The site on this target, a response regulator transcription factor from Pedobacter, poses a mixed chemical problem. Oily side chains lie beside a cluster of acids and a stretch of accessible backbone, so a binder must cover the greasy surface without stranding charges or hydrogen-bonding groups away from water.

Target sequence: MKSKIYILEDNEDILEIMSESLEIAGYEVNGYTNVADFKKAMNIATPDLFLIDVILPDGHGINLCEDLKLNRSTRHLPVILLTAHSEIQKMKIRSRADDFIAKPFQMEDLIKRISNQLS

Starting 64-residue minibinder: MEKFGDWYILNAELRKYPGEDLVYAKVIAYKKDENGKPLYNIWQFDRVKDKKEFEEKLKKVLKQ

Computed backbone of the complex, before any changes:
């Protein structure tokens, strides 16, 4: 049974490549480009891990992570935030995310971080 | 798709920060390894003033 990952990333090409790379790595992936569509998907099902870019067109990834950590059904699930290098220390103080990945990053490093969270 | 040095740039899109006048850009590009496999990198450039500044910063990091 494949682990399921929800990705929230507004750049369509980045989302496509992340999804393809993780699918090749053996994960089931659902990608969303905005917070509204992500929340609709959460009403139907929950994944095994959340991968959330901090900067989004209709919200901020820290706020979404806070919502996930306050909800009984999702608070125990890993959340990885993707953030600018200059913001990573602020994010660690402000957020209960399980890991933070600074940009720039290599896709192979992202895959390793996800595997660590799901192991 | 644009090529710069060894990099193949898939997307380099400017967007405004929520609630600010400054723009950011998320960039995905790849190099090919010795077997032709793409190795993807993802960058973000914060607080750029315009497209010209963004392009200058991008070229600087891709020359590395």
């Amino acid at each position: 049974m494949k682990s399921k990952i929800y990705i929230l990333e507004d750049n369509e090409d980045i989302l496509e490549i992340m999804s393809e790379s993780l699918e090749i790595a053996g994960y089931e992936v659902n990608g969303y480009t905005n917070v509204a569509d992500f929340k609709k998907a959460m009403n139907i099902a929950t994944p095994d891990l959340f991968l959330i870019d901090v900067i989004l067109p209709d919200g901020h990834g820290i706020n979404l992570c806070e919502d996930l950590k306050l909800n009984r059904s999702t608070r125990h699930l890993p959340v990885i935030l993707l953030t600018a290098h200059s913001e990573i220390q602020k994010m660690k103080i402000r957020s209960r995310a399980d890991d933070f990945i600074a940009k720039p990053f290599q896709m192979e490093d992202l895959i390793k971080r996800i595997s660590n969270q799901l192991s | 798709m644009e090529k710069f040095g060894d990099w193949y740039i898939l997307n380099a899109e400017l967007r405004k920060y929520p609630g600010e006048d400054l723009v950011y850009a998320k960039v995905i590009a790849y190099k090919k390894d010795e077997n032709g496999k793409p190795l993807y990198n993802i960058w973000q450039f914060d607080r750029v003033k315009d497209k010209k500044e963004f392009e200058e910063k991008l070229k600087k990091v891709l020359k590395q």

The structures and binding effects described here all come from computation, and none has been measured in a laboratory. Each trial modifies the current lead, initially the starting design, and is compared with it. Residues belong to the binder unless marked as the target's.

## Trial 1: position 28

Ile28, on the second strand, rests against the target's Ile14 and Ile17. Is Ile28 to Leu an upgrade or a downgrade for binding? A predicted downgrade, so the starting design stays.

The variant has no reliable modelled placement on the target. Leucine branches farther from the backbone than isoleucine, which may alter the fit, but there are no contacts to check this against.

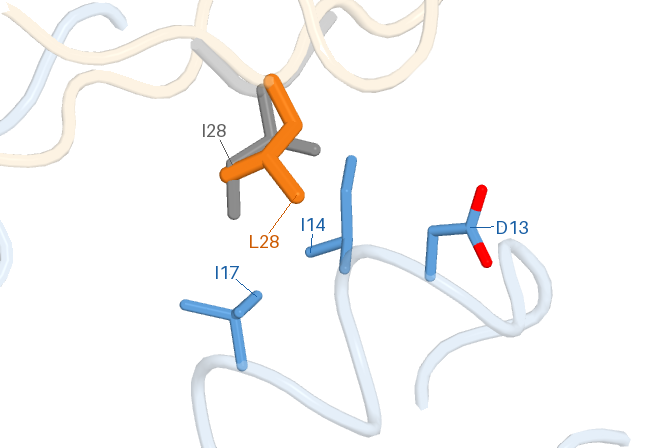
Ile28 to Leu beside target Asp13, Ile14 and Ile17, with the old side chain gray, the new one orange and target residues blue. Only one of the repeated predictions is pictured each time, with dashes for its possible hydrogen bonds; only those that persist from model to model count as bonds in the text.

## Trial 2: positions 32 and 40

Lys32 has no lasting target contact. Tyr40, on the third strand, lies against the target's Ile17 and Met107 and forms a backbone-to-backbone hydrogen bond with the latter. Are Lys32 to Tyr and Tyr40 to Ala together likely to strengthen binding? No, they are predicted to weaken it, and both are dropped.

The complex is again uncertain. Losing the ring could uncover oily surface, but the two effects cannot be separated here.

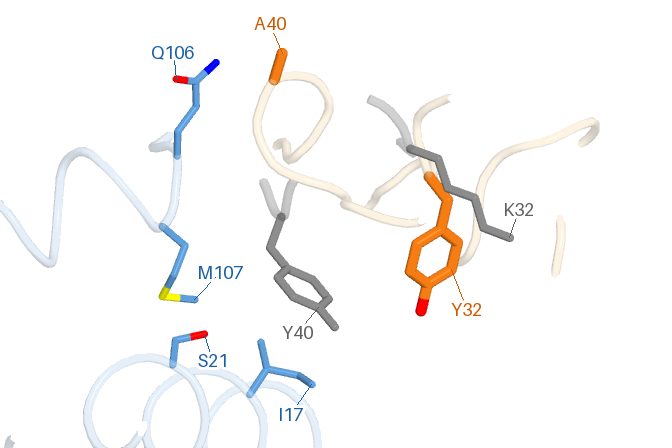
Tyr40 to Ala and Lys32 to Tyr, laid onto the earlier pose, with target Ile17, Ser21, Gln106 and Met107.

## Trial 3: position 32

How does Lys32 to Tyr alone, at a second-strand position with no steady target partner, affect the bound state? It is predicted to destabilise it greatly, and the lead is unchanged.

No dependable binding arrangement emerges, and the contacts offer no explanation.

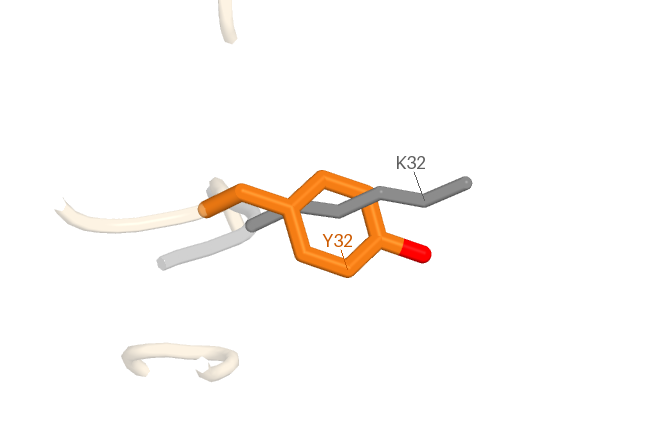
Lys32 to Tyr, laid onto the earlier pose, with no target residue close enough to draw.

## Trial 4: positions 10, 15 and 28

On the first strand, Leu10 touches the target's Ile17, while Arg15 binds the target's Asp10 by a salt bridge and a hydrogen bond to its backbone. Ile28 meets the target's Ile14 and Ile17. Consider Leu10 to Lys, Arg15 to Lys and Ile28 to Leu. Do they raise, lower or preserve binding? They raise it in the prediction, and all three enter the lead.

Lys10 grazes the target's Asp13, Lys15 keeps the salt bridge, and Leu28 covers the target's Asp13, Ile14 and Ile17. An extra positive charge may suit this acidic region, though no single replacement can be credited. Leu28, unfavorable alone, is acceptable in this company.

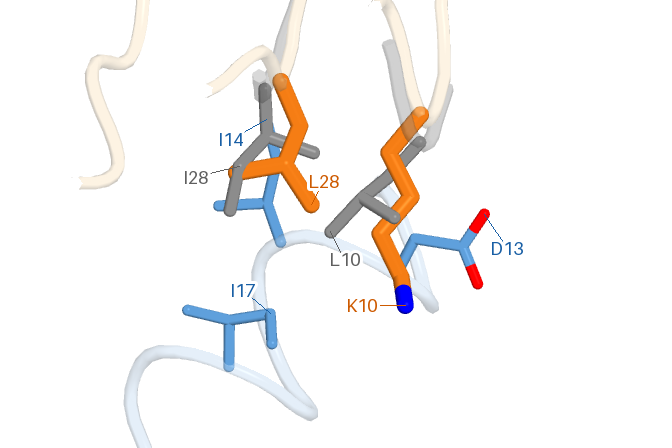
Ile28 to Leu and Leu10 to Lys near target Asp13, Ile14 and Ile17.

## Trial 5: position 32

Lys32 still has no regular target partner. What would you expect Lys32 to Tyr to do to binding in this lead, if anything? Next to nothing, by the calculation, and it is not kept.

Tyr32 also stays clear of the target. Elsewhere, Ile42 reaches the target's Met107, and Glu13 hydrogen-bonds to the target's Asn11 while nearing the like-charged target Asp10. The contrast with trial 3 suggests that this replacement's effect depends on its background.

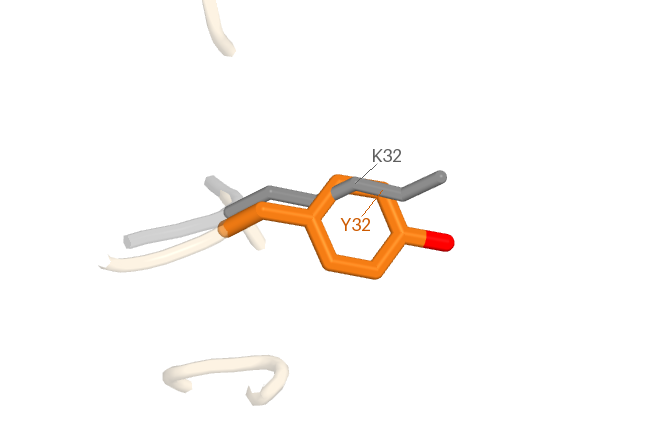
Lys32 to Tyr, with no target residue near enough to show.

## Trial 6: positions 11 and 44

The binder's Asn11 hydrogen-bonds to the target's Asn11 and Asp13. Gln44 leans on the target's Lys103 and hydrogen-bonds to it. Do Asn11 to Ala and Gln44 to Glu reduce binding? Yes, sharply in the prediction, and neither is retained.

The variant cannot be placed with confidence. Alanine has no side-chain hydrogen bonds to offer, and glutamate, though attractive to lysine, brings negative charge toward the target's Asp53. Either could be responsible.

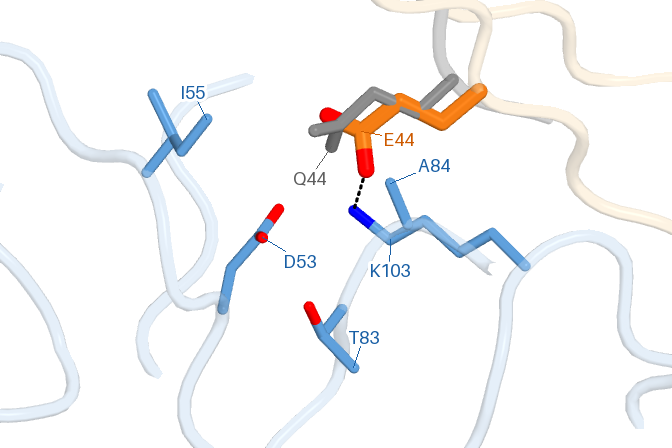
Gln44 to Glu among target Asp53, Ile55, Thr83, Ala84 and Lys103.

## Trial 7: position 40

In the current lead, Tyr40 covers the target's Ile17 and pairs its backbone with the target's Met107. Is Tyr40 to Ala by itself an upgrade or a downgrade? A large predicted downgrade, so tyrosine stays.

No trustworthy complex results. Alanine retains the backbone groups, so the likelier loss is the ring's nonpolar contact.

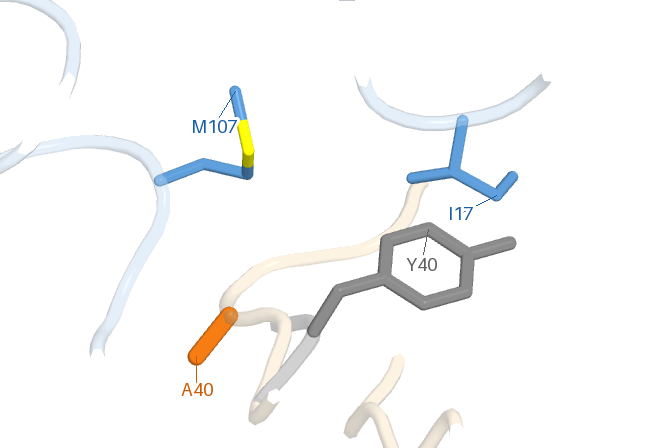
Tyr40 to Ala beside target Ile17 and Met107.

## Trial 8: position 24

Tyr24, on the second strand, hydrogen-bonds to the target's Asp10 and touches the target's Ile55. Is Tyr24 to Val likely to strengthen binding? Yes, greatly, according to the prediction, and this variant becomes the lead.

Val24 makes no steady target contact. Instead, Tyr17 in the nearby loop gains a hydrogen bond to the target's Asp10, and Glu13 approaches that acid and bonds to the target's Asn11. Valine favors strands, and its smaller size may let the neighbors settle closer. A residue that makes contacts can still be worth replacing.

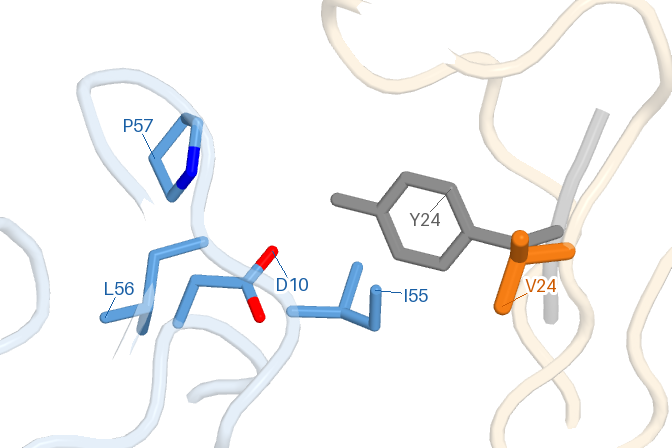
Tyr24 to Val near target Asp10, Ile55, Leu56 and Pro57.

## Trial 9: positions 13 and 18

Glu13 hydrogen-bonds to the target's Asn11 but sits near a like charge, the target's Asp10. Pro18, in a loop, rests on the target's Pro57. How would you characterise the impact of Glu13 to Tyr with Pro18 to Ile? The modelled bound state is strongly destabilised, and the pair is discarded.

Tyr13 removes the repulsion, and both bonds to and lies against the target's Asn11, but Ile18 only brushes the target's Pro57. Lost loop rigidity or the bulk of the new ring might outweigh the electrostatic relief.

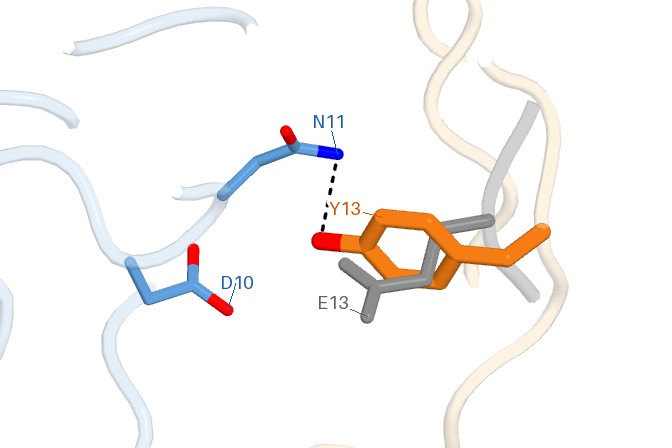
Glu13 to Tyr beside target Asp10 and Asn11.

## Trial 10: position 43

Trp43, on the third strand, lies against the target's Pro104. Consider Trp43 to Tyr. Does binding rise, fall or hold? It is predicted to fall, so tryptophan remains.

Tyr43 still meets the proline, but its smaller ring probably covers it less well. Contacts also shift around the target's Asn11, which loses hydrogen bonds from the binder's Asn11 and Glu13 and gains one involving Lys26.

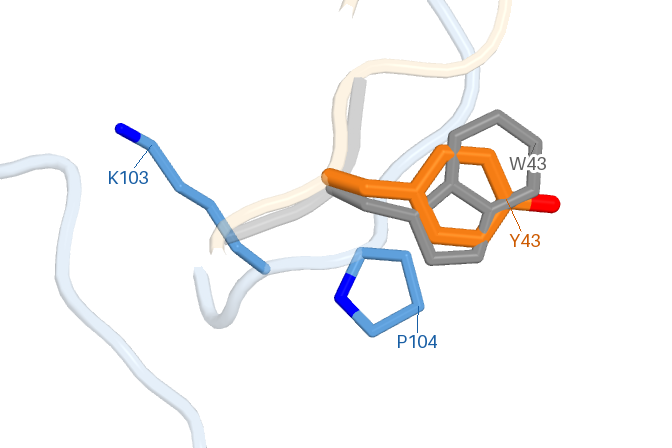
Trp43 to Tyr beside target Lys103 and Pro104.

## Trial 11: positions 13, 27 and 46

Glu13 bonds to the target's Asn11 near the target's Asp10, Val27 skims the target's Ile14, and Asp46 sits near another acid, the target's Glu87. What would you expect from Glu13 to Arg, Val27 to Ile and Asp46 to Pro? Much weaker predicted binding, and the lead stands.

Arg13 forms a salt bridge with the target's Glu12 but loses the hydrogen bond, Ile27 still only skims, and Pro46 meets the target's Ala84. The charges look better matched, yet proline lacks a backbone NH and may distort the third strand. The cause is not isolated.

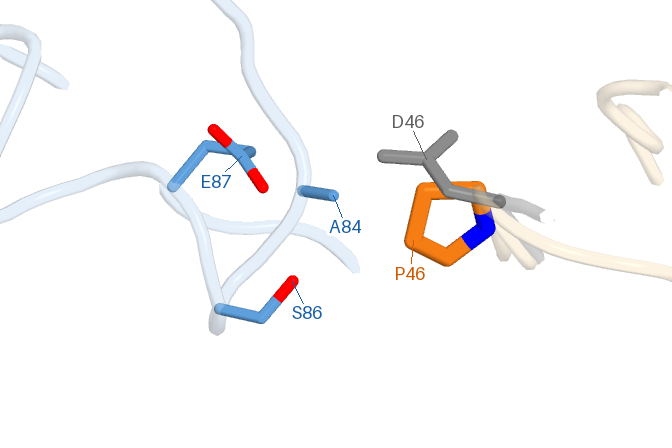
Asp46 to Pro near target Ala84, Ser86 and Glu87.

## Trial 12: positions 15 and 28

Lys15 forms a salt bridge with the target's Asp10, and Leu28 fits against the target's Asp13, Ile14 and Ile17. Do Lys15 to Arg and Leu28 to Phe reduce binding? Yes, the computed loss is large, and both are set aside.

The binder's placement becomes uncertain. Arginine made this salt bridge in the starting design, so suspicion leans toward phenylalanine crowding the target's helix, although neither replacement is tested alone.

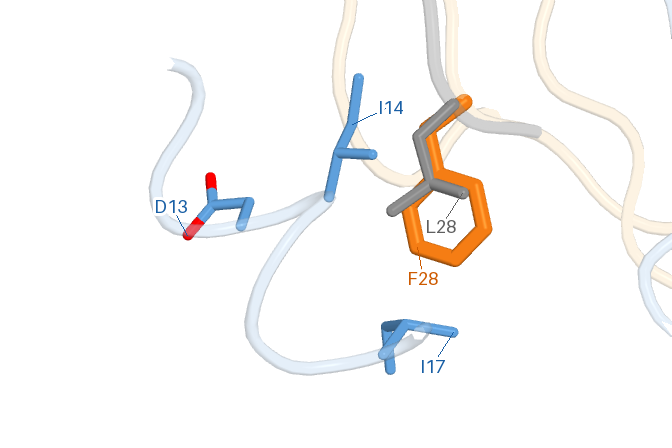
Leu28 to Phe against target Asp13, Ile14 and Ile17.

## Trial 13: positions 4 and 63

Neither Phe4, in a loop, nor Lys63, in the helix, keeps any contact with the target. Is Phe4 to Ile with Lys63 to Ser an upgrade or a downgrade? A predicted upgrade, and both are carried forward.

The new side chains also stay off the target. Asn41 gains contact with the target's Phe105, while Arg47 loses a salt bridge to the target's Glu87. The benefit may come through the binder's own fold, as the contacts do not clearly explain it.

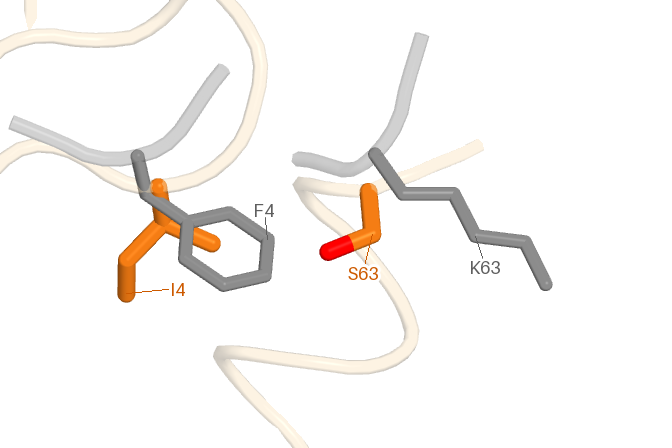
Phe4 to Ile and Lys63 to Ser, with no target residue close enough to draw.

## Trial 14: position 44

Gln44 lies along the target's Lys103 and hydrogen-bonds to it. Is Gln44 to Asn likely to strengthen binding? No, it is predicted to weaken it greatly, and glutamine stays.

Asn44 keeps both interactions, but Tyr40 loses side-chain packing with the target's Met107, and Asn41 leaves the target's Phe105. Reaching the lysine with a side chain one carbon shorter may pull the third strand out of position.

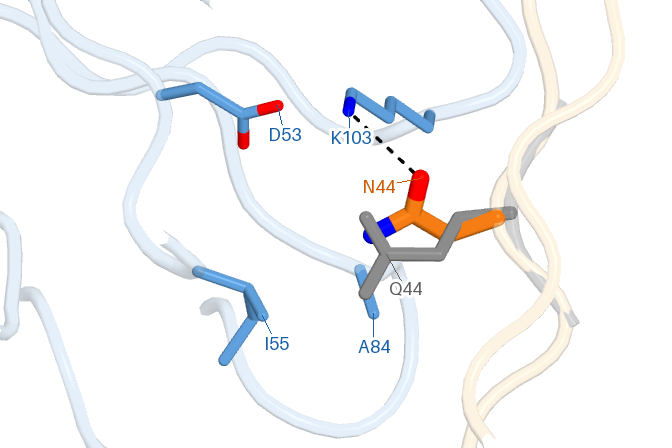
Gln44 to Asn among target Asp53, Ile55, Ala84 and Lys103.

## Trial 15: position 40

Tyr40 now touches the target's Ile17 and Met107 and keeps its backbone hydrogen bond. What does Tyr40 to Ala do to this lead's bound state? It destabilises it severely in the model, and is not adopted.

The backbone bond survives, but both side-chain contacts vanish. Leu28 also loses the target's Ile14, and Asn41 the target's Phe105, although the Arg47 salt bridge returns. In this setting the ring seems to support neighboring contacts as well as its own.

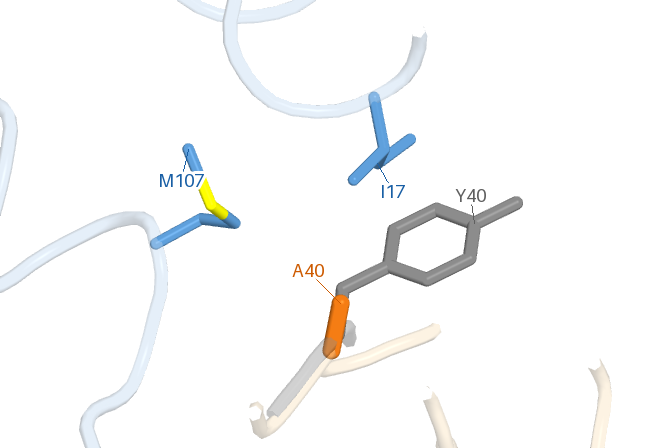
Tyr40 to Ala next to target Ile17 and Met107.

## Trial 16: positions 40, 43 and 57

Tyr40 covers the target's Ile17 and Met107, Trp43 covers the target's Pro104, and Lys57 in the helix has no steady target contact. Consider Tyr40 to Ala, Trp43 to Tyr and Lys57 to Glu. Is binding raised, lowered or preserved? It is lowered by a wide predicted margin, and none is kept.

Ala40 holds on to the target's Met107 but not Ile17, Tyr43 stays on the proline, and Glu57 finds no partner. Leu28 again loses the target's Ile14. Each ring replacement is unfavorable alone, so both may contribute.

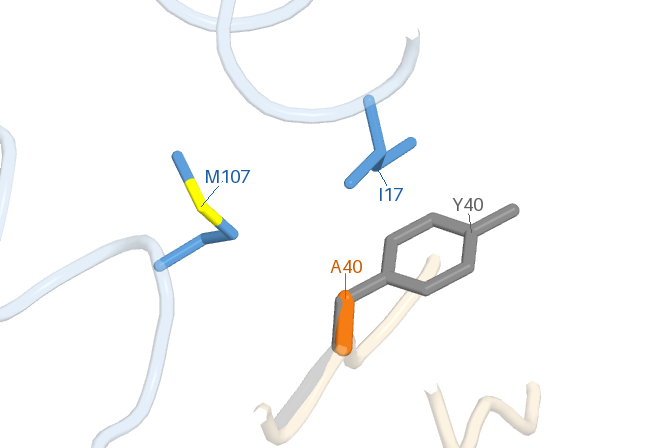
Tyr40 to Ala, one of three replacements, with target Ile17 and Met107.

## Trial 17: positions 21, 32 and 40

Asp21, in a loop, and Lys32 have no steady target contacts, while Tyr40 has its two nonpolar partners and its backbone bond. What would you expect Asp21 to Pro, Lys32 to Tyr and Tyr40 to Ala to do to binding? Little overall, the prediction says, so the lead is unchanged.

Ala40 keeps only the backbone bond, and Pro21 and Tyr32 stay off the target. Leu28, Asn41 and Ile42 each lose a contact, but Glu20 gains one with the target's Ile55. Perhaps proline stiffens its loop helpfully. Whatever the cause, the companion replacements appear to offset the missing ring.

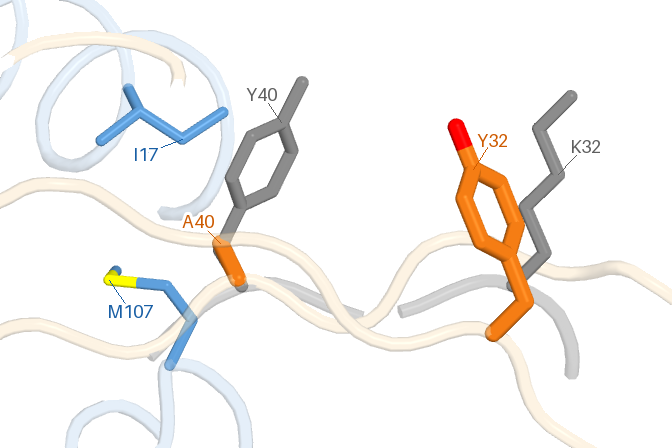
Tyr40 to Ala and Lys32 to Tyr, with target Ile17 and Met107.

## Trial 18: position 40

Tyr40 presents a ring and a hydroxyl group where it meets the target's Ile17 and Met107. Does Tyr40 to Phe reduce binding? No, predicted binding holds, and with no clear gain tyrosine is retained.

Phe40 keeps the packing on the target's Ile17 and the backbone bond, though not the packing on the target's Met107. The hydroxyl therefore seems dispensable.

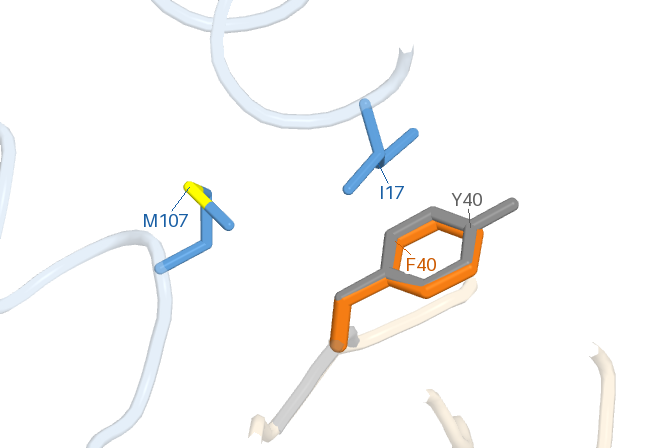
Tyr40 to Phe beside target Ile17 and Met107.

## Trial 19: positions 18 and 46

Pro18 rests on the target's Pro57, and Asp46 lightly touches the target's Ala84, Ser86 and Glu87. Is Pro18 to Val with Asp46 to Met an upgrade or a downgrade? Neither; it is a predicted sideways move, and is not adopted.

Met46 settles against the target's Ile55, Ala84 and Glu87, Gln44 reaches the target's Ala84, and Arg47 regains its salt bridge. However, Val18 only grazes the target's Pro57, and Tyr40 loses packing with the target's Met107. Gains and losses may cancel.

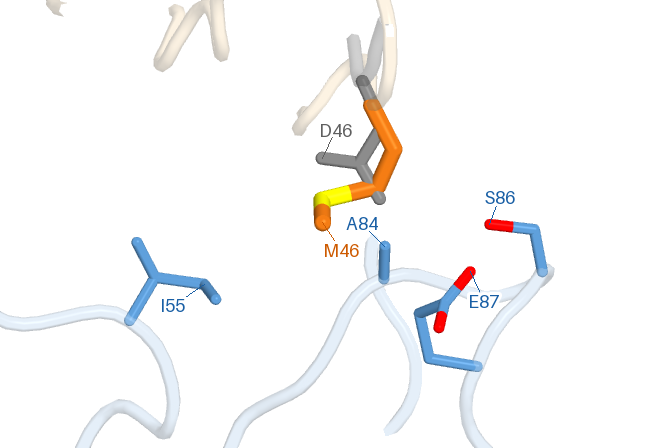
Asp46 to Met among target Ile55, Ala84, Ser86 and Glu87.

## What this target asks of a binder

The best design is the lead from trial 13, which carries Phe4 to Ile, Leu10 to Lys, Arg15 to Lys, Tyr24 to Val, Ile28 to Leu and Lys63 to Ser. Its interface is modelled with confidence, and its predicted binding is far better than the starting design's.

Final sequence: MEKIGDWYIKNAELKKYPGEDLVVAKVLAYKKDENGKPLYNIWQFDRVKDKKEFEEKLKKVLSQ

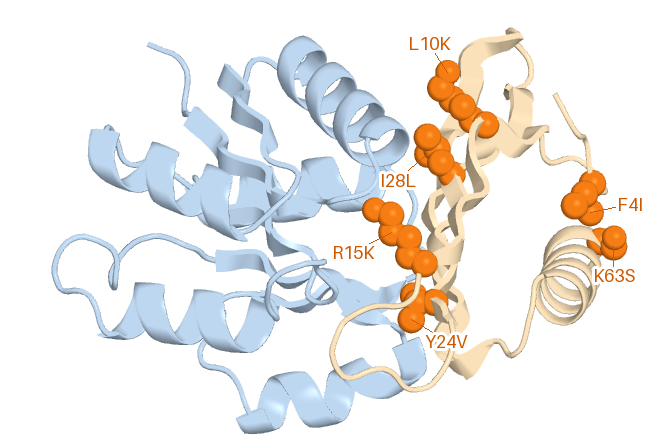
The whole final complex, with the target pale blue, the binder pale orange and side chains that differ from the start as orange spheres.

The predictions favor a strand that pairs its backbone with the target's Phe105 and Met107, through binder positions 42 and 40. Leu28, Ile42 and an aromatic ring at 40 cover the oily patch formed by the target's Ile14, Ile17, Met18 and Met107. Tryptophan at 43 suits the target's Pro104, and glutamine at 44 suits the target's Lys103.

On the acidic side, the favored design offers Lys26 to the target's Glu9, Asp10 and Asp53, and Lys15 to the target's Asp10. The binder's Asn11 and Glu13 add hydrogen bonds, while Tyr17 and Pro18 cover the target's loop around Pro57, with a small valine at 24 leaving room. Lys26, Ile42 and Tyr17 are never varied, so their importance is inferred from contacts.

The predictions argue against tyrosine at 24, tyrosine at 43, a shorter amide at 44 and uncompensated alanine at 40. Less certainly, because they come with other replacements, alanine at 11, phenylalanine at 28, glutamate at 44 and proline at 46 are also best avoided.